User: The target is a permuted papain-like amidase enzyme (YaeF/YiiX, C92 family) from Hyphomicrobiales.

Target sequence: MVYPDARCQIRSGDLIAFRGKGPVSWLIRHVTGGFHTHVGVAWWFRGRLFILEAREGIGVTLRAACAALPFDWIRLSVDWSASVEDFAFSQLGKPYSYIDALGAGLGFPMTAEGYICSEYAAEIFWRSDLDFDLKSSAITPTALVEYWIEQGASLNHIPR

Starting minibinder: MTIDEVAELLAEKMDKTPKPTAKQQKLFTQMMIEIRNAMKSGTELSDEDIERFEKALDKVPIK

Co-folded model of the target and the binder:
Amino acid sequence: MVYPDARCQIRSGDLIAFRGKGPVSWLIRHVTGGFHTHVGVAWWFRGRLFILEAREGIGVTLRAACAALPFDWIRLSVDWSASVEDFAFSQLGKPYSYIDALGAGLGFPMTAEGYICSEYAAEIFWRSDLDFDLKSSAITPTALVEYWIEQGASLNHIPR
Amino acid sequence: MTIDEVAELLAEKMDKTPKPTAKQQKLFTQMMIEIRNAMKSGTELSDEDIERFEKALDKVPIK
């Protein structure tokens, strides 16, 4: 599916996932469908599509979805409300480690990239009307994607 | 320029800046926070803030 067509169907709250790079990662992705290293949450503003995300070295931020291509789009049925948006925005500008401290609970060993980005997305989902019940000692990007696929969500690869 | 027009300009600039510098990314994030907070509360940004944002965004090239 090409981005212009996907853009018309992506809704605020949908999960956006990013894969590792390189030939081996490409092969593994085609065989297994996994190795997501980063995630964010889609968000519409002023007729433009953005990705809300926690990025290492930057913190909680947003970027244009078209600038983030290629990515995998995981369709969810989030009831994107003012309260969910308020939470997502209350975290903007916070440092990466600060979000990790709020979400971790107990000393989970994480790469800063994998744990914090997926935790921000998970916190949004926990505050949404979604039936989100991922019980894991670590919430990684791959674990989050696999959870939603297991719940029946579709995954669409959107090339550049 | 109104707050709606600044919000539109910000969204356009972000959409057309695929590889922002770290400084540009901080600018975009801070402006988004301020604009959304003002729109939510019904509080107008000052003319000085709007002019500051407009000038800062004008310095961001479209690529």

Reply: All structures and effects on binding discussed here are computed predictions, not measurements.

User: What does swapping the binder's E to R at position 12 do?

Reply: It is predicted to be neutral. On helix 1, both glutamate and arginine only graze the target's R48, which may be why reversing the charge matters little. The starting design remains the parent, the design each swap builds on.

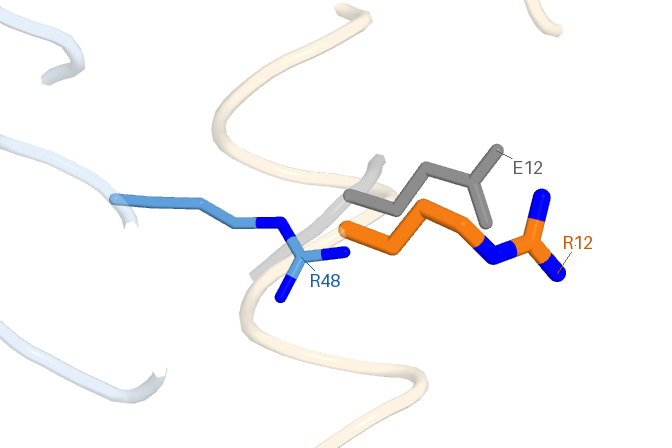
E to R at position 12, with the old side chain gray, the new one orange and the target's R48 blue. Dashes in these pictures mark polar contacts in a single prediction; the description keeps to bonds found in a majority of the models.

User: And M to F at position 14?

Reply: This swap is predicted to be beneficial, and it joins the parent. The helix 1 methionine lies against the target's F50 and L62; phenylalanine keeps both and also reaches R63. A broad, rigid ring plausibly covers this largely hydrophobic strand surface better.

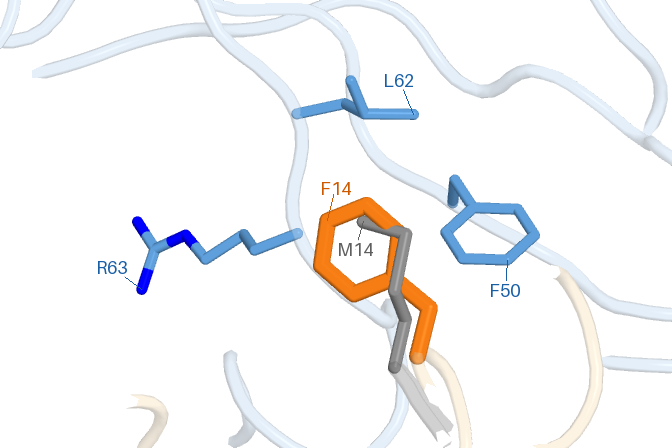
M to F at position 14, beside the target's F50, L62 and R63.

User: What about E to D at position 12?

Reply: The prediction is neutral, so the parent keeps E12. Aspartate turns a simple contact with the target's R48 into a salt bridge. The binder's E8 also gains a bridge to that arginine while its D15 loses one, suggesting that the acids mostly trade a shared partner.

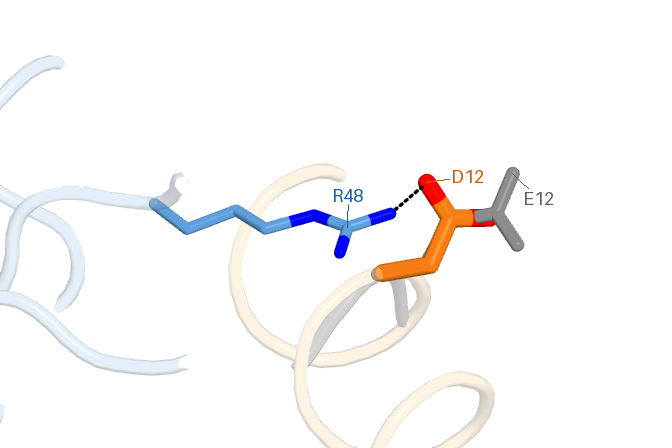
E to D at position 12, near the target's R48.

User: Suppose a round combines D to E at position 15 with R to H at position 36?

Reply: Together they are predicted to be neutral, and neither is kept. On helix 1, the longer E15 retains the salt bridge to the target's R48 and reaches A64. On helix 2, H36 still touches the target's F89 but replaces arginine's salt bridges to E85 and D86 with hydrogen bonds. Both effects may be small, or they may cancel.

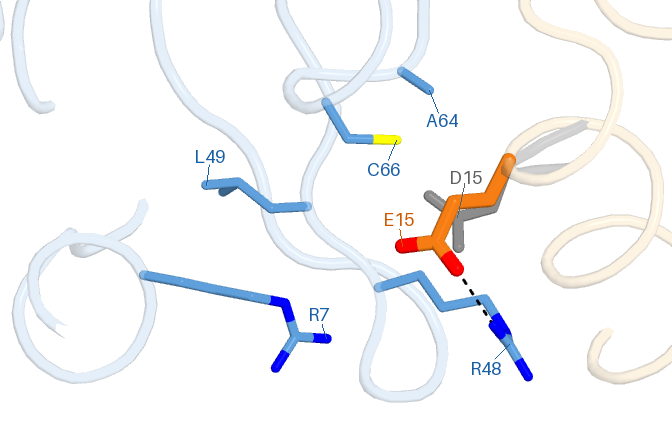
D to E at position 15, with target residues including R48, A64 and C66.

User: How about E to D at position 8 with D to A at position 58?

Reply: The pair is predicted to be beneficial, and both swaps enter the parent. Where E8 on helix 1 rests against the target's R46, D8 forms a salt bridge, perhaps because the shorter chain places its charge better. The binder's M32 also gains the target's F50, and its M39 gains F45 and R46. Position 58, on helix 3, makes no lasting target contact with either residue, but the round cannot separate the two swaps.

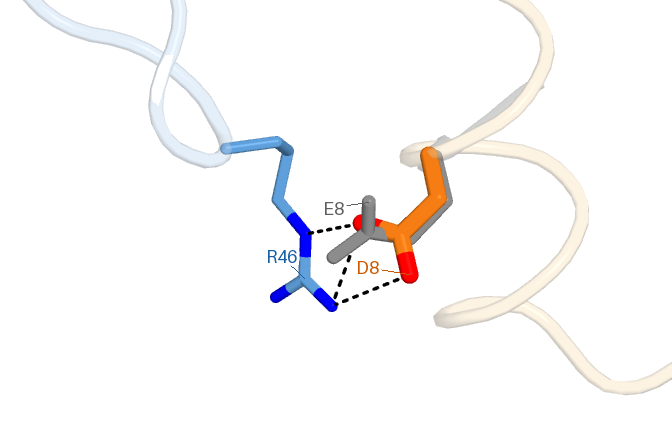
E to D at position 8, beside the target's R46.

User: What happens with A to W at position 11 and M to V at position 32?

Reply: They are predicted to be strongly deleterious and are dropped. On helix 1, tryptophan keeps alanine's contacts with the target's F45 and R46, adding R48, F50 and a hydrogen bond to the R46 backbone, but the binder's F14 loses the target's L62. On helix 2, valine keeps methionine's contacts with the target's W43, F45, F50 and L62 but misses F89. Crowding by tryptophan, poorer filling by valine, or both could be responsible.

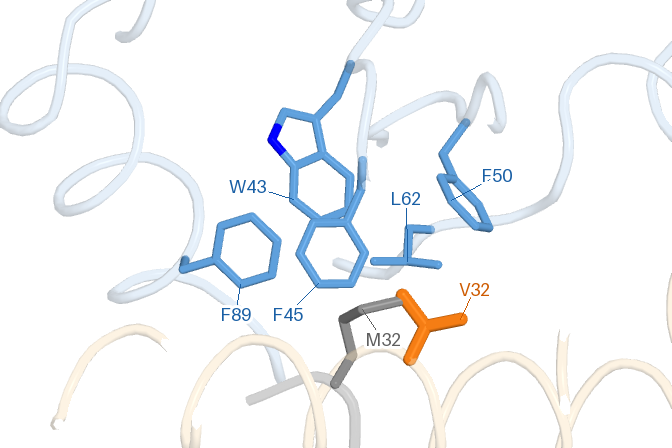
M to V at position 32, among the target's W43, F45, F50, L62 and F89.

User: And R to N at position 36?

Reply: This is predicted to be strongly deleterious, so R36 stays. Arginine lies along the target's F89 and forms salt bridges with E85 and D86; asparagine keeps only F89. The binder's M39 also loses its target contacts. This acidic stretch of target helix appears poorly served by a short, uncharged side chain.

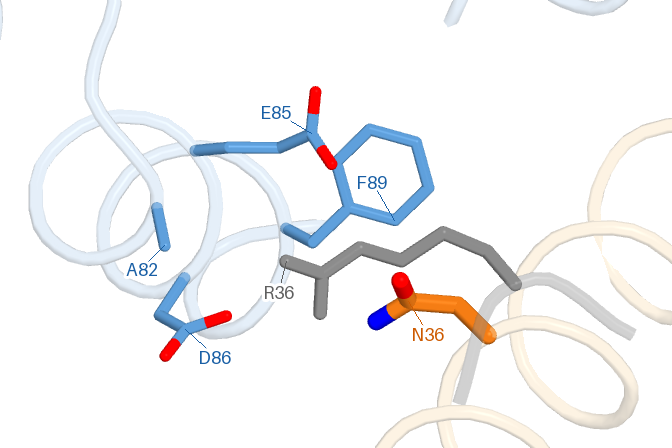
R to N at position 36, with the target's A82, E85, D86 and F89.

User: What of M to R at position 32 plus R to T at position 36?

Reply: The combination is predicted to be strongly deleterious, and the parent stands. The binder cannot be placed reliably, so there are no new contacts to interpret. Presumably a charge suits methionine's hydrophobic site badly, and threonine is too short for the target's E85 and D86, but neither cause is isolated.

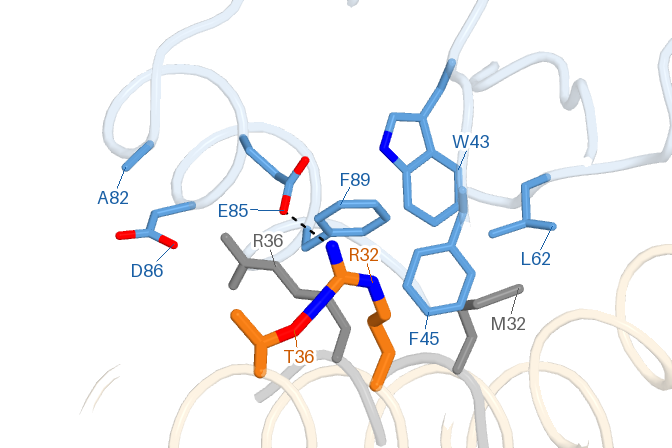
M to R at position 32 and R to T at position 36, with target residues including W43, F45, E85 and D86.

User: How does D to Y at position 8 fare with R to K at position 36?

Reply: This round is predicted to be deleterious, and neither swap carries forward. Tyrosine touches the target's R46 without aspartate's salt bridge. Lysine still bridges to the target's E85 but loses D86, perhaps because its amine cannot span both acids as arginine's broad tip does. Either loss could contribute.

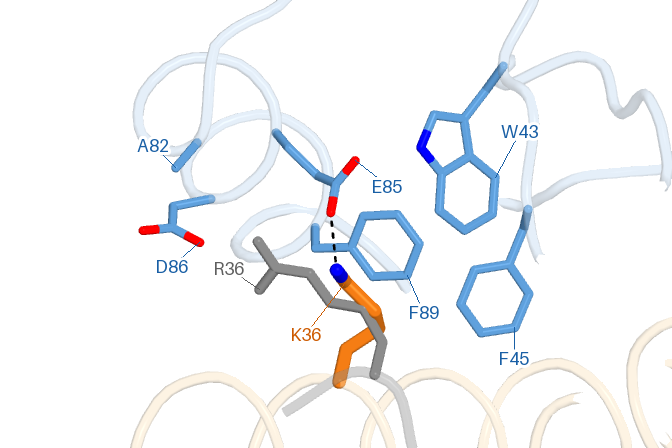
R to K at position 36, with target residues including E85, D86 and F89.

User: And D to E at position 15 with M to F at position 39?

Reply: The predicted effect is neutral, leaving the parent unchanged. E15 preserves the salt bridge to the target's R48 and extends to A64 and C66. On helix 2, F39 keeps methionine's contact with the target's F45 but gives up R46.

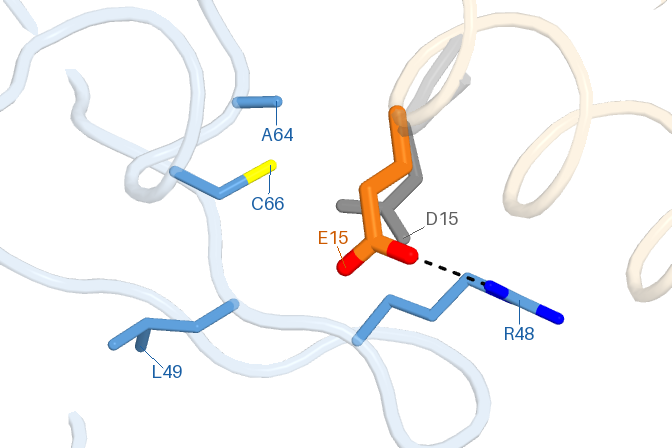
D to E at position 15, beside the target's R48, L49, A64 and C66.

User: What does M to F at position 39 do alone?

Reply: Alone it is predicted to be deleterious, so M39 stays. Both side chains meet the target's F45 and R46, but now the binder's A7 loses F45 and its A11 loses both. The ring may nudge helix 1 out of place, and E15 may offset that cost in the previous round.

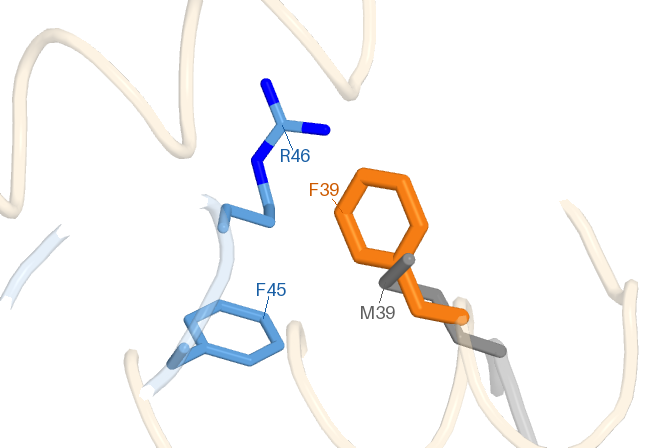
M to F at position 39, next to the target's F45 and R46.

User: What about E to D at position 12 on the current parent?

Reply: Here it is predicted to be deleterious and is not kept. Position 12 again goes from touching the target's R48 to forming a salt bridge with it, while the binder's D8 gains a bridge there and its D15 loses one. A similar exchange is neutral on the earlier parent, so the contacts do not explain the difference.

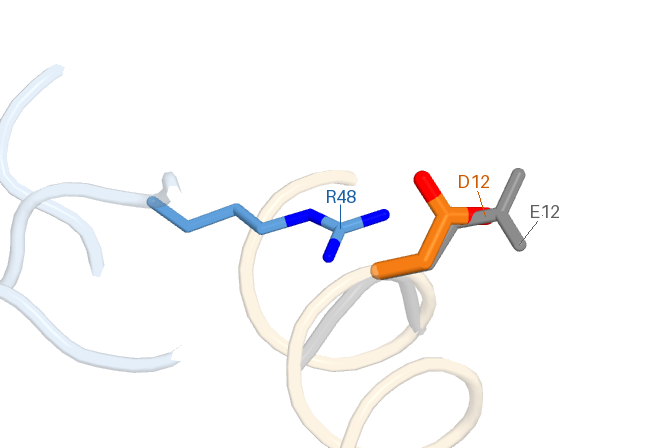
E to D at position 12, alongside the target's R48.

User: And F to Y at position 14?

Reply: Tyrosine is predicted to be deleterious, so F14 remains. The ring still meets the target's F50, L62 and R63, and a hydrogen bond to the L62 backbone appears, while the binder's M39 loses the target's F45. Stripping water from the hydroxyl may cost more than the new bond repays.

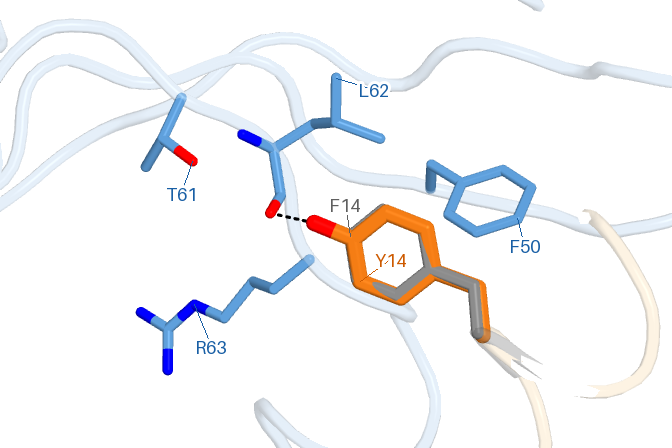
F to Y at position 14, with the target's F50, T61, L62 and R63.

User: What comes of D to F at position 15 with I to S at position 33?

Reply: The pair is predicted to be strongly deleterious and is discarded. Phenylalanine touches the target's R48, A64 and C66 but forfeits aspartate's salt bridge. On helix 2, isoleucine sits against the target's L92, whereas serine only brushes L92 and F89. Lost charge pairing and lost hydrophobic contact are both plausible causes.

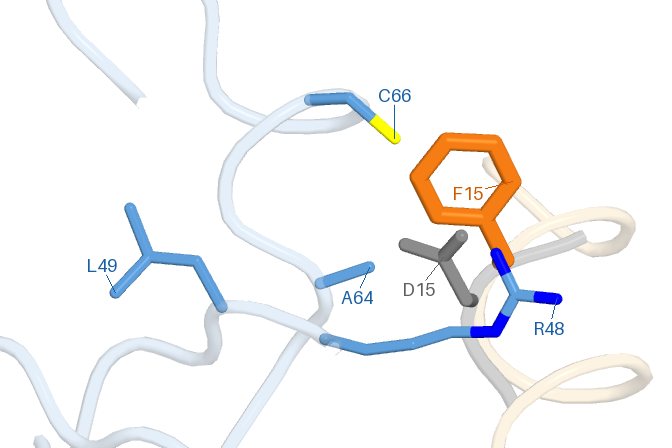
D to F at position 15, near the target's R48, L49, A64 and C66.

User: How about P to K at position 18?

Reply: It is predicted to be neutral, and the parent keeps P18. This loop proline skims the target's A67; lysine makes fuller contact, apparently at a spot that contributes little.

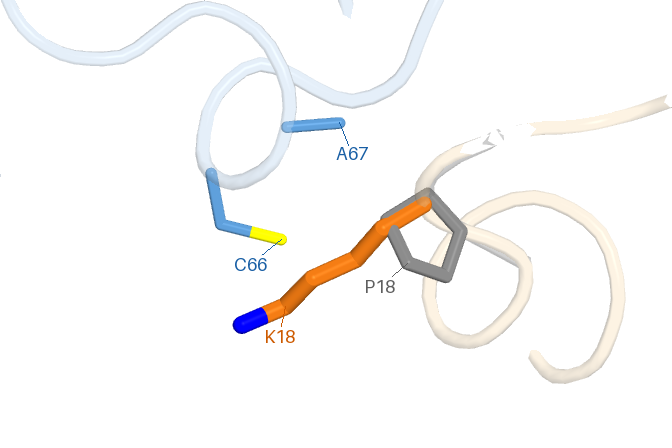
P to K at position 18, by the target's C66 and A67.

User: And P to R at position 18 with M to I at position 39?

Reply: These are also predicted to be neutral, and neither is adopted. Like proline, arginine makes only glancing contact, here with the target's C66 and A67. Isoleucine loses methionine's contact with the target's F45 and scarcely reaches R46, hinting that those contacts are dispensable, at least in this pairing.

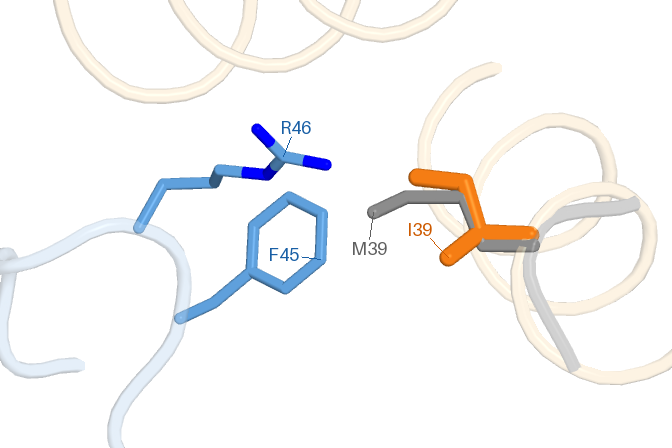
M to I at position 39, near the target's F45 and R46.

User: Which design is best overall?

Reply: It carries E to D at position 8, M to F at position 14 and D to A at position 58. Together these are predicted to be strongly beneficial relative to the start, with a confidently modelled interface.

Final sequence: MTIDEVADLLAEKFDKTPKPTAKQQKLFTQMMIEIRNAMKSGTELSDEDIERFEKALAKVPIK

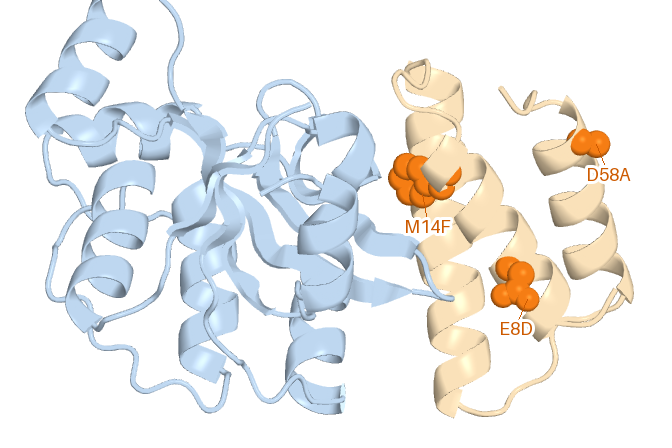
The final complex, with the target pale blue, the binder pale orange and the side chains that differ from the start as orange spheres.

User: What does this target want from a binder?

Reply: The predictions favor a hydrophobic center flanked by complementary charges. In the center, the binder's F14 covers the target's F50 and L62, while its long, flexible M32 fits among W43, F45, F50, L62 and F89. On helix 1, acids at positions 4, 8 and 15 pair with the target's R46 and R48. On helix 2, position 36 favors a side chain that engages both of the target's acids E85 and D86, as arginine does. The binder's Q25 and T29 hydrogen-bond to the target's T61, and its K40 pairs with D86, though these three, like D4, are never varied.

Single swaps argue against asparagine at binder position 36, tyrosine at 14, phenylalanine at 39 and, in the final design, aspartate at 12. Paired swaps suggest, less firmly, keeping 11 small, 8 and 15 acidic, methionine at 32 and a hydrophobic residue at 33. The predictions favor preserving this fit over simply adding contacts.